# Tuning an antibody against LYR motif-containing protein 9

The target is LYR motif-containing protein 9 from Danio rerio: MSPVAGAKFVRTPLQLYRYLLRCCRLLPSEAMQKHYQHAIRQSYNSHVDEDDPQRIQMIIQRAISDADWILNKYTKKK

The starting antibody Fv, with heavy (HC) and light (LC) chains each numbered sequentially, is: VH: QVQLVQSGAEVKKPGASVKVSCKASGYTFTNYFMHWVRQAPGQGLEWMGYIDLMDDDTKYNEKFKGKATMTSDTSASTAYMELSSLRSDDTAVYYCARAAPLTPGLLEYWGQGTTVTVSS VL: DIVMTQSPSTLSASVGDRVTITCKASQSVSNYLAWYQQKPGKAPKLLISDYNLLQSGVPSRFSGSGSGTEFTLTISSLQPDDFATYFCQQDYSAPFTFGQGTKLEIK

A model of the two together, with the target as the first chain:
């Protein structure tokens, strides 16, 4: 399965949050989806007071890259 | 609270094997990667590999293929690392470490370490 | 394998000093750089992820900077609790390699 389209349009923390939740729907089991949904909510809440625009963009870039890696790992298995 | 408790120190002779345990508590064991890291006396940290406890997938540092075997017992919330054909240069402290939930290579929580001494 | 090289290997400093530790990667690791602190006989402790993101409970006198292949850890005003060995690690691609370490000693 591929990541959700529209990654290049993610510019804000809320857009990232919604994007990552859409990515979770591609994970192969309900247990896995629930785990990553919880992890994403925890990460969003822990960064809510970040206000440096450069730092925010770096968090976004890494989060998208990590999501791609995770999705690829669990959706490419035979 | 997350806790990783490792088995006690081991003294072994060359040629023997050892199995180090890492018991996890305070979180859902099968939802995270578990890594193993080695530190020889007076030396730095060496990444040995991970086991993805969600699917038992393993990745080894090429240096430790054939030396180390990583396994788990889900019912006991325990990860294991076995070292075979021990040599004196396998003397080290061995750590288990749990990855962060969204970043598989980032080592967020560490066990206390298990000293393995290999001597004649 | 991505080789991580730290400098200096040993650093002597006094309480109150500003110190920097450098970590160089043999190829770009993007933002995937972590710093760990280790005291004698103890497990490493994660201080910084994403090259400059402080972990919860880490004092603000610690900071990280850099990009791609060169990164620094800075302690702005050294405290007695900060004398330890520091390791960088790339978590960009397996094997997730560490630098050789920097021992920070009291002068």
């Amino acid at each position: 399965m591929s990541p959700v389209a529209g990654a290049k349009f993610v510019r804000t923390p809320l857009q990232l949050y919604r994007y990552l939740l859409r990515c979770c729907r591609l994970l192969p089991s309900e247990a896995m989806q629930k785990h990553y949904q919880h992890a994403i909510r925890q990460s969003y809440n822990s960064h809510v007071d970040e206000d440096d625009p450069q730092r925010i963009q770096m968090i976004i870039q890494r989060a998208i890259s990590d999501a791609d890696w995770i999705l690829n790992k669990y959706t490419k298995k035979k | 609270q997350v806790q990783l408790v490792q088995s006690g120190a081991e003294v072994k002779k060359p040629g023997a094997s050892v199995k180090v345990s890492c018991k996890a508590s305070g979180y859902t064991f099968t939802n995270y990667f578990m890594h193993w890291v080695r530190q020889a006396p007076g030396q730095g940290l060496e990444w040995m590999g991970y086991i993805d406890l969600m699917d038992d997938d393993t990745k080894y540092n090429e240096k430790f293929k054939g030396k180390a075997t990583m396994t788990s017992d889900t019912s006991a919330s325990t990860a294991y690392m076995e070292l075979s054909s021990l040599r004196s240069d396998d003397t080290a402290v061995y750590y288990c470490a749990r990855a962060a939930p969204l970043t598989p290579g980032l080592l967020e929580y560490w066990g206390q370490g298990t000293t393995v001494t290999v001597s004649s | 394998d991505i080789v991580m090289t730290q400098s200096p290997s040993t650093l002597s400093a006094s309480v109150g000093d500003r110190v920097t530790i450098t970590c160089k990667a043999s190829q770009s690791v993007s933002n995937y750089l972590a710093w760990y602190q280790q005291k004698p006989g103890k497990a490493p402790k994660l201080l910084i992820s994403d090259y400059n993101l402080l972990q919860s409970g880490v004092p603000s006198r610690f900071s990280g900077s850099g990009s791609g292949t060169e990164f620094t850890l800075t302690i702005s005003s050294l405290q007695p609790d900060d004398f330890a060995t520091y390791f960088c690690q790339q978590d960009y691609s397996a094997p997730f390699t560490f630098g050789q370490g920097t021992k920070l000693e009291i002068k």

All structures and binding effects here are computed predictions that experiments would have to confirm.

## HC M54Y, T103E and G105R

HC M54 rests against target M32 and Y74, HC T103 grazes target R62 and D66, and HC G105 has no steady partner. What do M54Y, T103E and G105R do together?

Predicted affinity rises, and this variant becomes the running best. HC Y54 adds target P28, while HC R105 lies against target W69 and forms a salt bridge with D66. These gains may outweigh placing HC E103 near target D66 and HC R105 near target R62, both like-charge pairs.

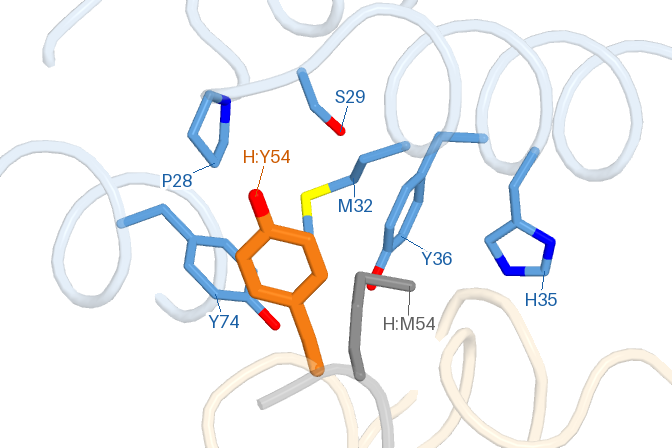
HC M54Y, old side chain gray and new orange, with target residues including P28, M32 and Y74 in blue. In every panel, a dashed line is a polar contact in that particular model; the discussion ignores those that don't recur across predictions.

## HC F33T, HC P104R and LC N52V

HC F33 touches target W69 and K73, HC P104 touches target D66, W69 and I70, and LC N52 hydrogen-bonds to target R55. How do F33T, P104R and N52V fare?

Predicted affinity falls. HC T33 and LC V52 largely lose their partners, and HC R104 bonds to target Y74 but brings positive charge near K73. Any of the three could be responsible.

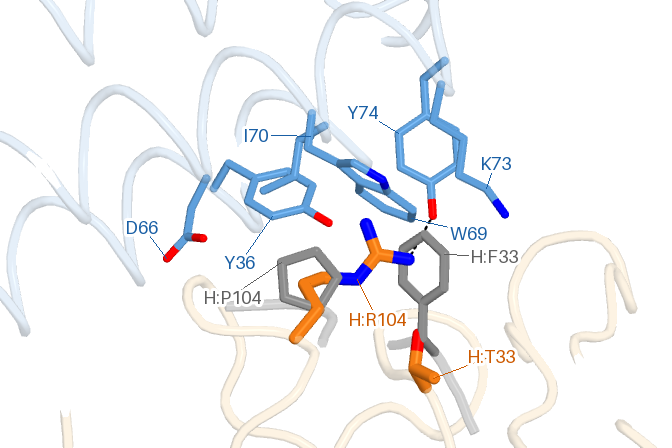
HC P104R and F33T beside target W69, I70, K73 and Y74.

## LC D50E

LC D50 forms a salt bridge with target R62. What if D50E lengthens the acid by one carbon?

The result is a fall in predicted affinity. LC E50 bonds to the backbone of target R62 and loses the bridge, suggesting that the charge needs precise placement.

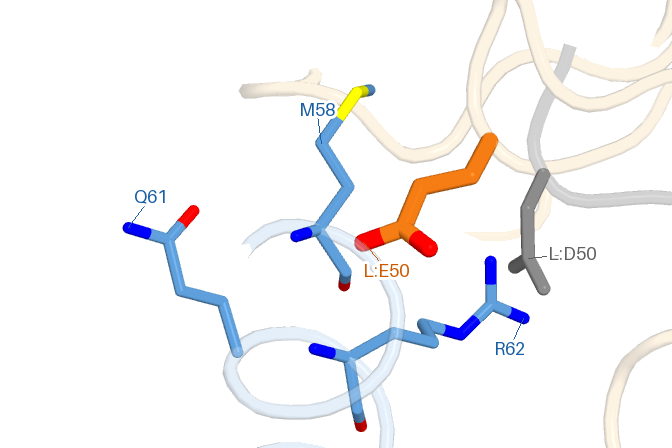
LC D50E near target M58, Q61 and R62.

## HC Y54L, E103S and R105G

HC Y54 meets target P28, M32 and Y74, HC E103 meets target D66, and HC R105 meets target D66 and W69. What follows from Y54L, E103S and R105G?

Predicted affinity falls sharply. HC S103 hydrogen-bonds to target D66, but that apparently cannot offset HC L54 losing target P28 and HC G105 losing both partners.

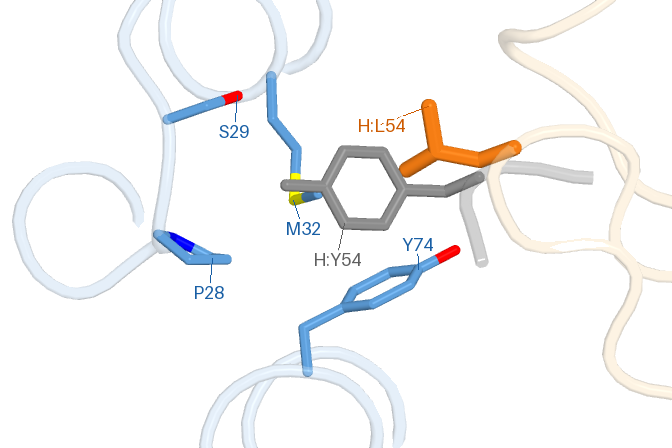
HC Y54L facing target P28, M32 and Y74.

## HC D52Q, LC L53Y and LC D91W

HC D52 bonds to target K73 and Y74, LC L53 brushes target H47 and R55, and LC D91 pairs with target R62. Where do D52Q, L53Y and D91W lead?

They bring a large fall in predicted affinity. The modelled complex is too uncertain to read new contacts from, though removing two salt bridges is a plausible cause.

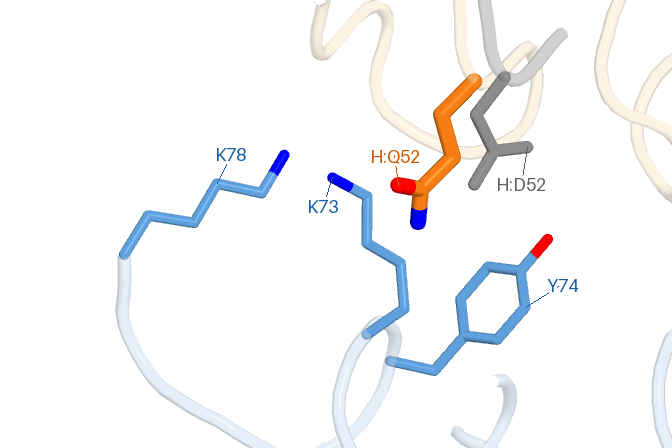
HC D52Q with target K73, Y74 and K78.

## HC P101M

HC P101 only skims target H35, Y36 and A39. What happens with the longer side chain of P101M?

Predicted affinity falls, although methionine settles against all three. Losing proline's rigidity, or the contact between HC Y32 and target H35, may cost more than this gains.

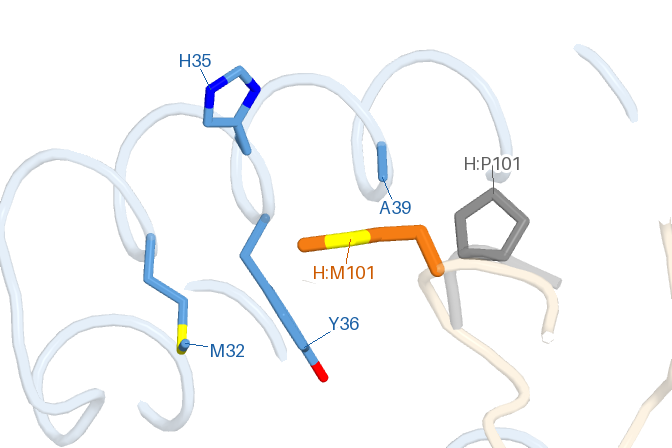
HC P101M alongside target H35, Y36 and A39.

## HC N31D, E103T and R105G

HC N31 hydrogen-bonds to target H35, HC E103 touches target D66, and HC R105 engages target D66 and W69. What comes of N31D, E103T and R105G?

A steep fall in predicted affinity follows. HC D31 loses a side-chain hydrogen bond, HC T103 makes little contact, and HC G105 leaves target W69. Their separate costs are unknown.

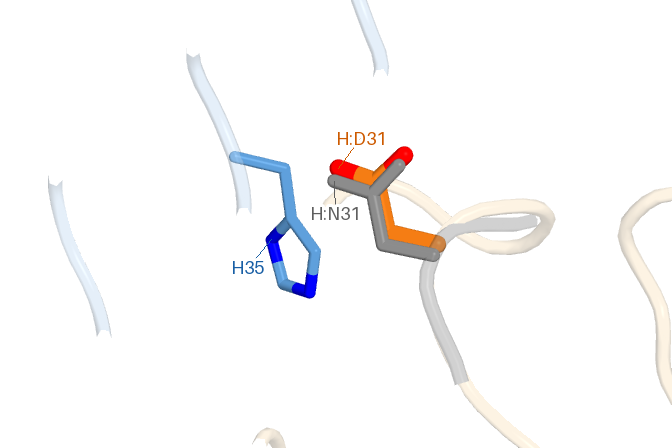
HC N31D next to target H35.

## HC Y54F, HC R105G and LC N52S

HC Y54 covers target P28, M32 and Y74, HC R105 reaches target D66 and W69, and LC N52 bonds to target R55. How about Y54F, R105G and N52S?

Predicted affinity falls a long way. HC F54 and LC S52 keep their partners, whereas HC G105 has none. Glycine here is common to three large falls, making it the likeliest cause, though no variant isolates it.

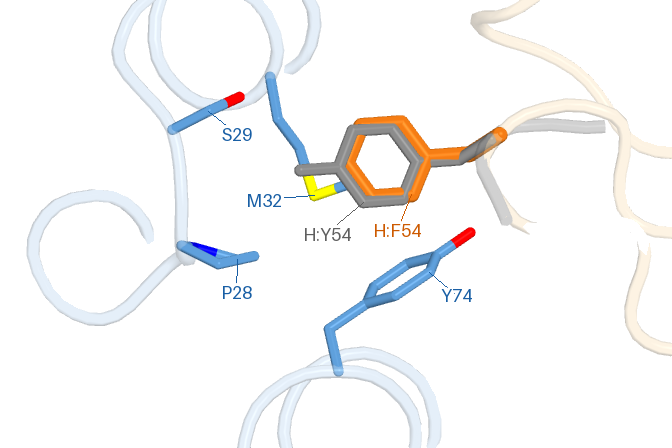
HC Y54F near target P28, M32 and Y74.

## HC D52V

HC D52 has a salt bridge to target K73 and a hydrogen bond to Y74. What does the nonpolar D52V do?

It makes predicted affinity fall. Valine can form neither bond and scarcely reaches either residue, so this site seems to favor an acid.

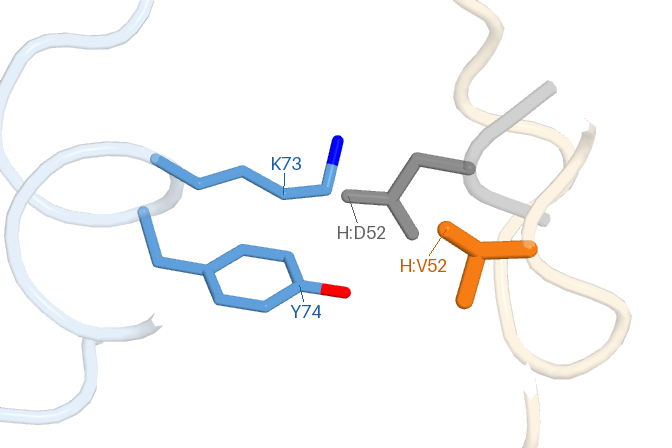
HC D52V beside target K73 and Y74.

## LC Y32D

LC Y32 leans on target R62 and hydrogen-bonds to S65. What if Y32D replaces the ring with an acid?

Predicted affinity stays about level, and the running best stands. LC D32 forms a salt bridge with target R62, perhaps an even trade for the lost contacts.

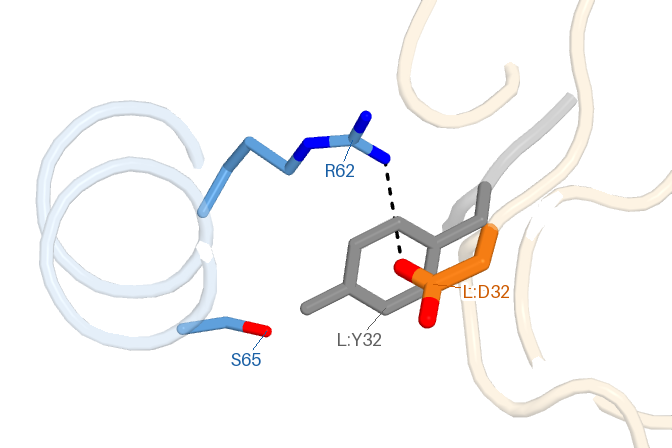
LC Y32D with target R62 and S65.

## HC N31S

HC N31 holds target H35 through backbone and side-chain hydrogen bonds. How does the shorter N31S compare?

Here predicted affinity falls. Serine still touches target H35, but both bonds disappear, which probably explains the loss.

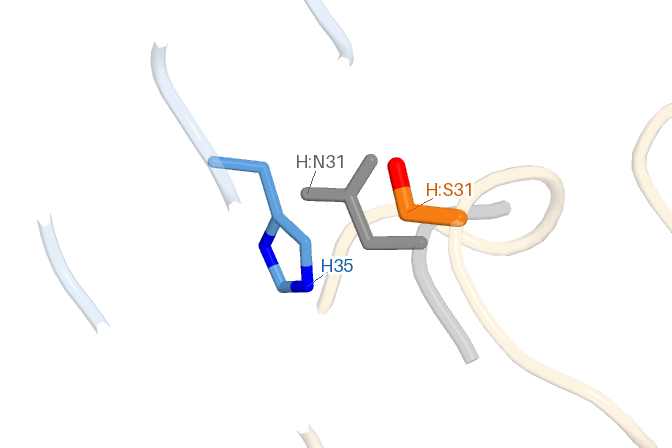
HC N31S facing target H35.

## HC P104M

HC P104 nestles against target D66, W69 and I70. What is the effect of the flexible, hydrophobic P104M?

Predicted affinity falls heavily, and no reliable arrangement of the complex emerges. Proline's compact ring may be needed to shape the loop or fit the space.

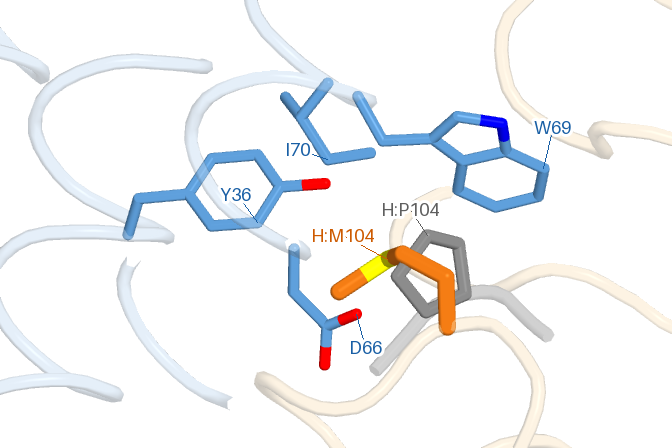
HC P104M among target Y36, D66, W69 and I70.

## HC R105H

HC R105 lies on target W69 and pairs with D66, close to the positive target R62. What does R105H change?

Predicted affinity rises, and the mutation joins the running best. Histidine gives up the salt bridge but keeps target W69, while LC Y32 regains a hydrogen bond to target D66. A mostly neutral ring probably preserves packing without repelling target R62.

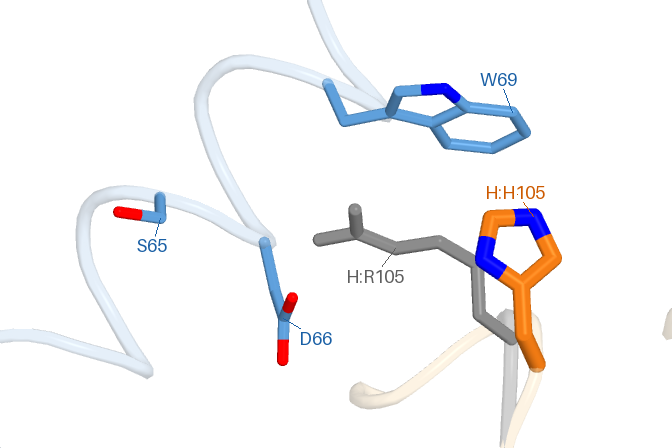
HC R105H near target S65, D66 and W69.

## HC P104Y

HC P104 still contacts target D66, W69 and I70. How does an aromatic ring fare in P104Y?

The fall in predicted affinity is large. Tyrosine hydrogen-bonds to target W69 but loses D66 and I70, and HC H105 comes off target W69. As with arginine and methionine, a bigger residue seems to suit this loop poorly.

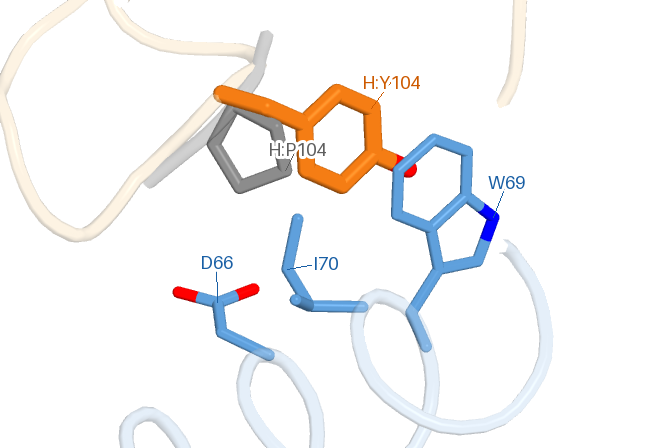
HC P104Y beside target D66, W69 and I70.

## LC Y32W

LC Y32 now touches target R62 and hydrogen-bonds to D66. What if Y32W enlarges the ring?

Predicted affinity falls. Tryptophan rests on target R62 and S65 but loses the D66 bond. Unlike aspartate, it supplies no replacement polar interaction, which may be the difference.

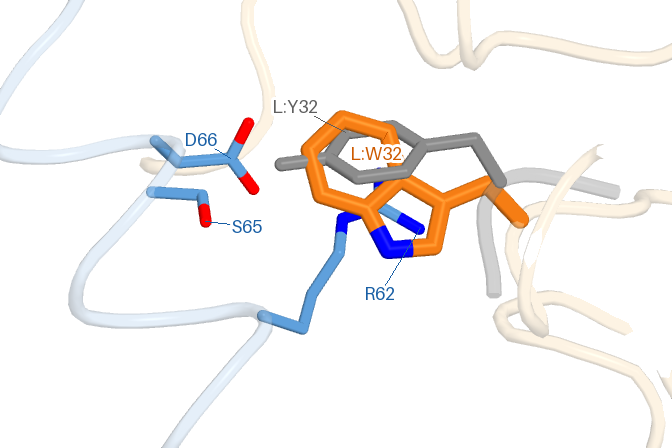
LC Y32W alongside target R62, S65 and D66.

## LC N31H

LC N31 makes only glancing contact with target M58 and R62. What does N31H bring?

Predicted affinity hardly moves, so the mutation is not kept. Histidine sits against both residues, but LC Y32 shifts its hydrogen bond from target D66 to S65, possibly cancelling the gain.

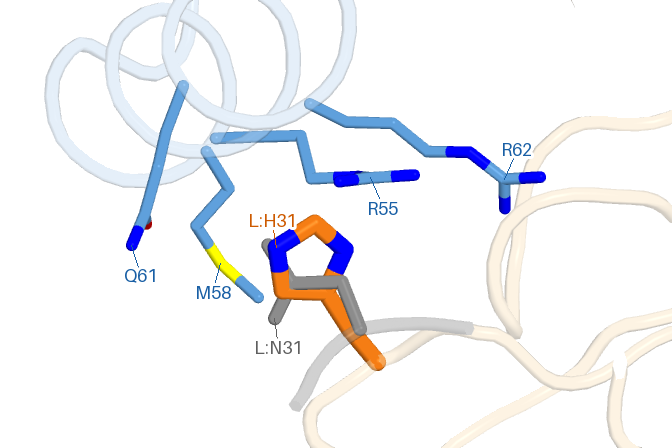
LC N31H near target M58, Q61 and R62.

## HC N31D, HC H105R and LC Y32R

HC N31 bonds to target H35, HC H105 touches target W69, and LC Y32 meets target R62 and D66. How do the charged N31D, H105R and Y32R perform?

Together they make predicted affinity fall sharply. Both arginines form salt bridges with target D66, but LC R32 crowds the like-charged target R62, and HC D31 loses a backbone hydrogen bond. Excess positive charge probably contributes.

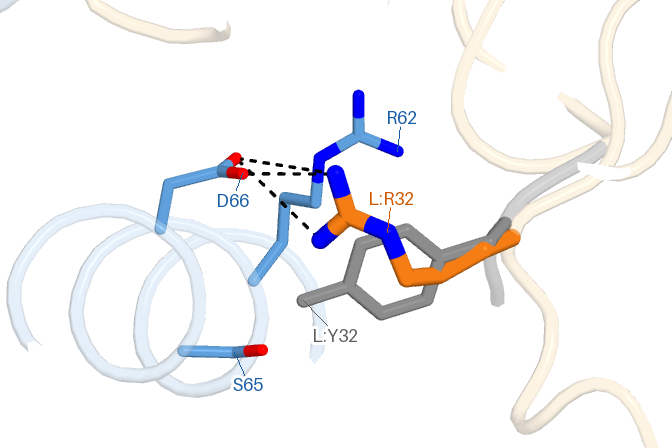
LC Y32R facing target R62, S65 and D66.

## HC L106Q

HC L106 has no lasting contact with the target. Does L106Q matter?

It does: predicted affinity falls. Glutamine merely brushes target R62, so its own contacts offer little explanation. The effect may be indirect, since LC Y32 loses target D66.

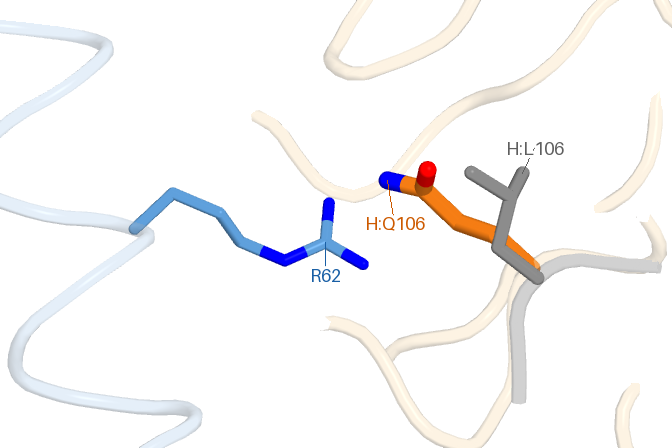
HC L106Q next to target R62.

## LC N52F

In the running best, LC N52 only grazes target R55. What happens with N52F?

Predicted affinity rises slightly, and the mutation is kept. Phenylalanine spreads across target R55, M58 and I59, and LC L53 also reaches target I59. Covering this largely nonpolar patch likely provides the small gain.

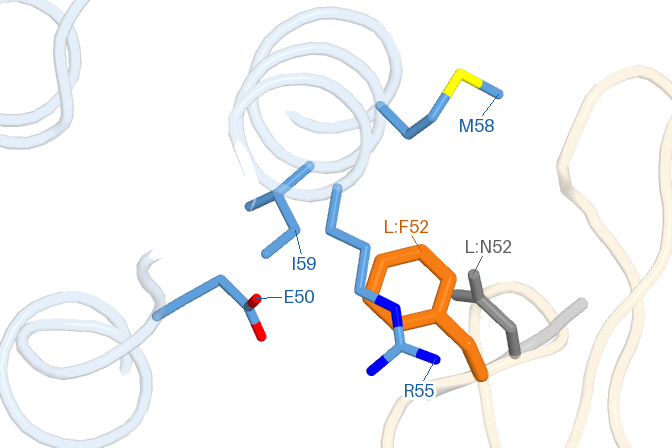
LC N52F with target R55, M58 and I59.

## What the predictions favor

The best design overall carries HC M54Y, T103E and G105H plus LC N52F, and its predicted affinity is far above that of the start: VH: QVQLVQSGAEVKKPGASVKVSCKASGYTFTNYFMHWVRQAPGQGLEWMGYIDLYDDDTKYNEKFKGKATMTSDTSASTAYMELSSLRSDDTAVYYCARAAPLEPHLLEYWGQGTTVTVSS VL: DIVMTQSPSTLSASVGDRVTITCKASQSVSNYLAWYQQKPGKAPKLLISDYFLLQSGVPSRFSGSGSGTEFTLTISSLQPDDFATYFCQQDYSAPFTFGQGTKLEIK

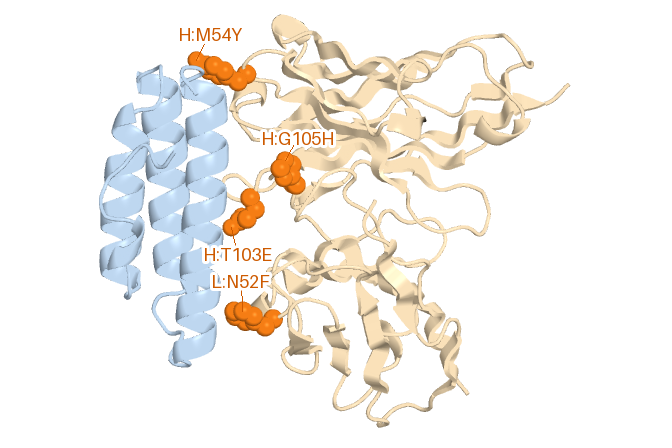
The whole final complex, with the target pale blue, the binder pale orange and mutated side chains as orange spheres.

Around target W69, the predictions favor proline at HC 104 and histidine at HC 105, with HC F33 alongside. HC L102 covers target Y36, A39 and I40, and HC Y54 covers target M32 and Y74, although neither HC Y54 nor HC E103 is tested alone. A hydrophobic ring at LC 52 adds a little.

Among polar contacts, they favor aspartates facing the target's positive residues: HC D52 at target K73, accompanied by HC D55 and D57, and LC D50 at target R62, accompanied by LC D91. Asparagine at HC 31 suits target H35, while LC 32 does best with tyrosine or, in an earlier background, aspartate.

They disfavor bulk at HC 104, glycine at HC 105, positive charge near target R62, and the replacements tried at HC P101 and L106. Extra contacts alone do not ensure higher predicted affinity, particularly when existing ones are disturbed.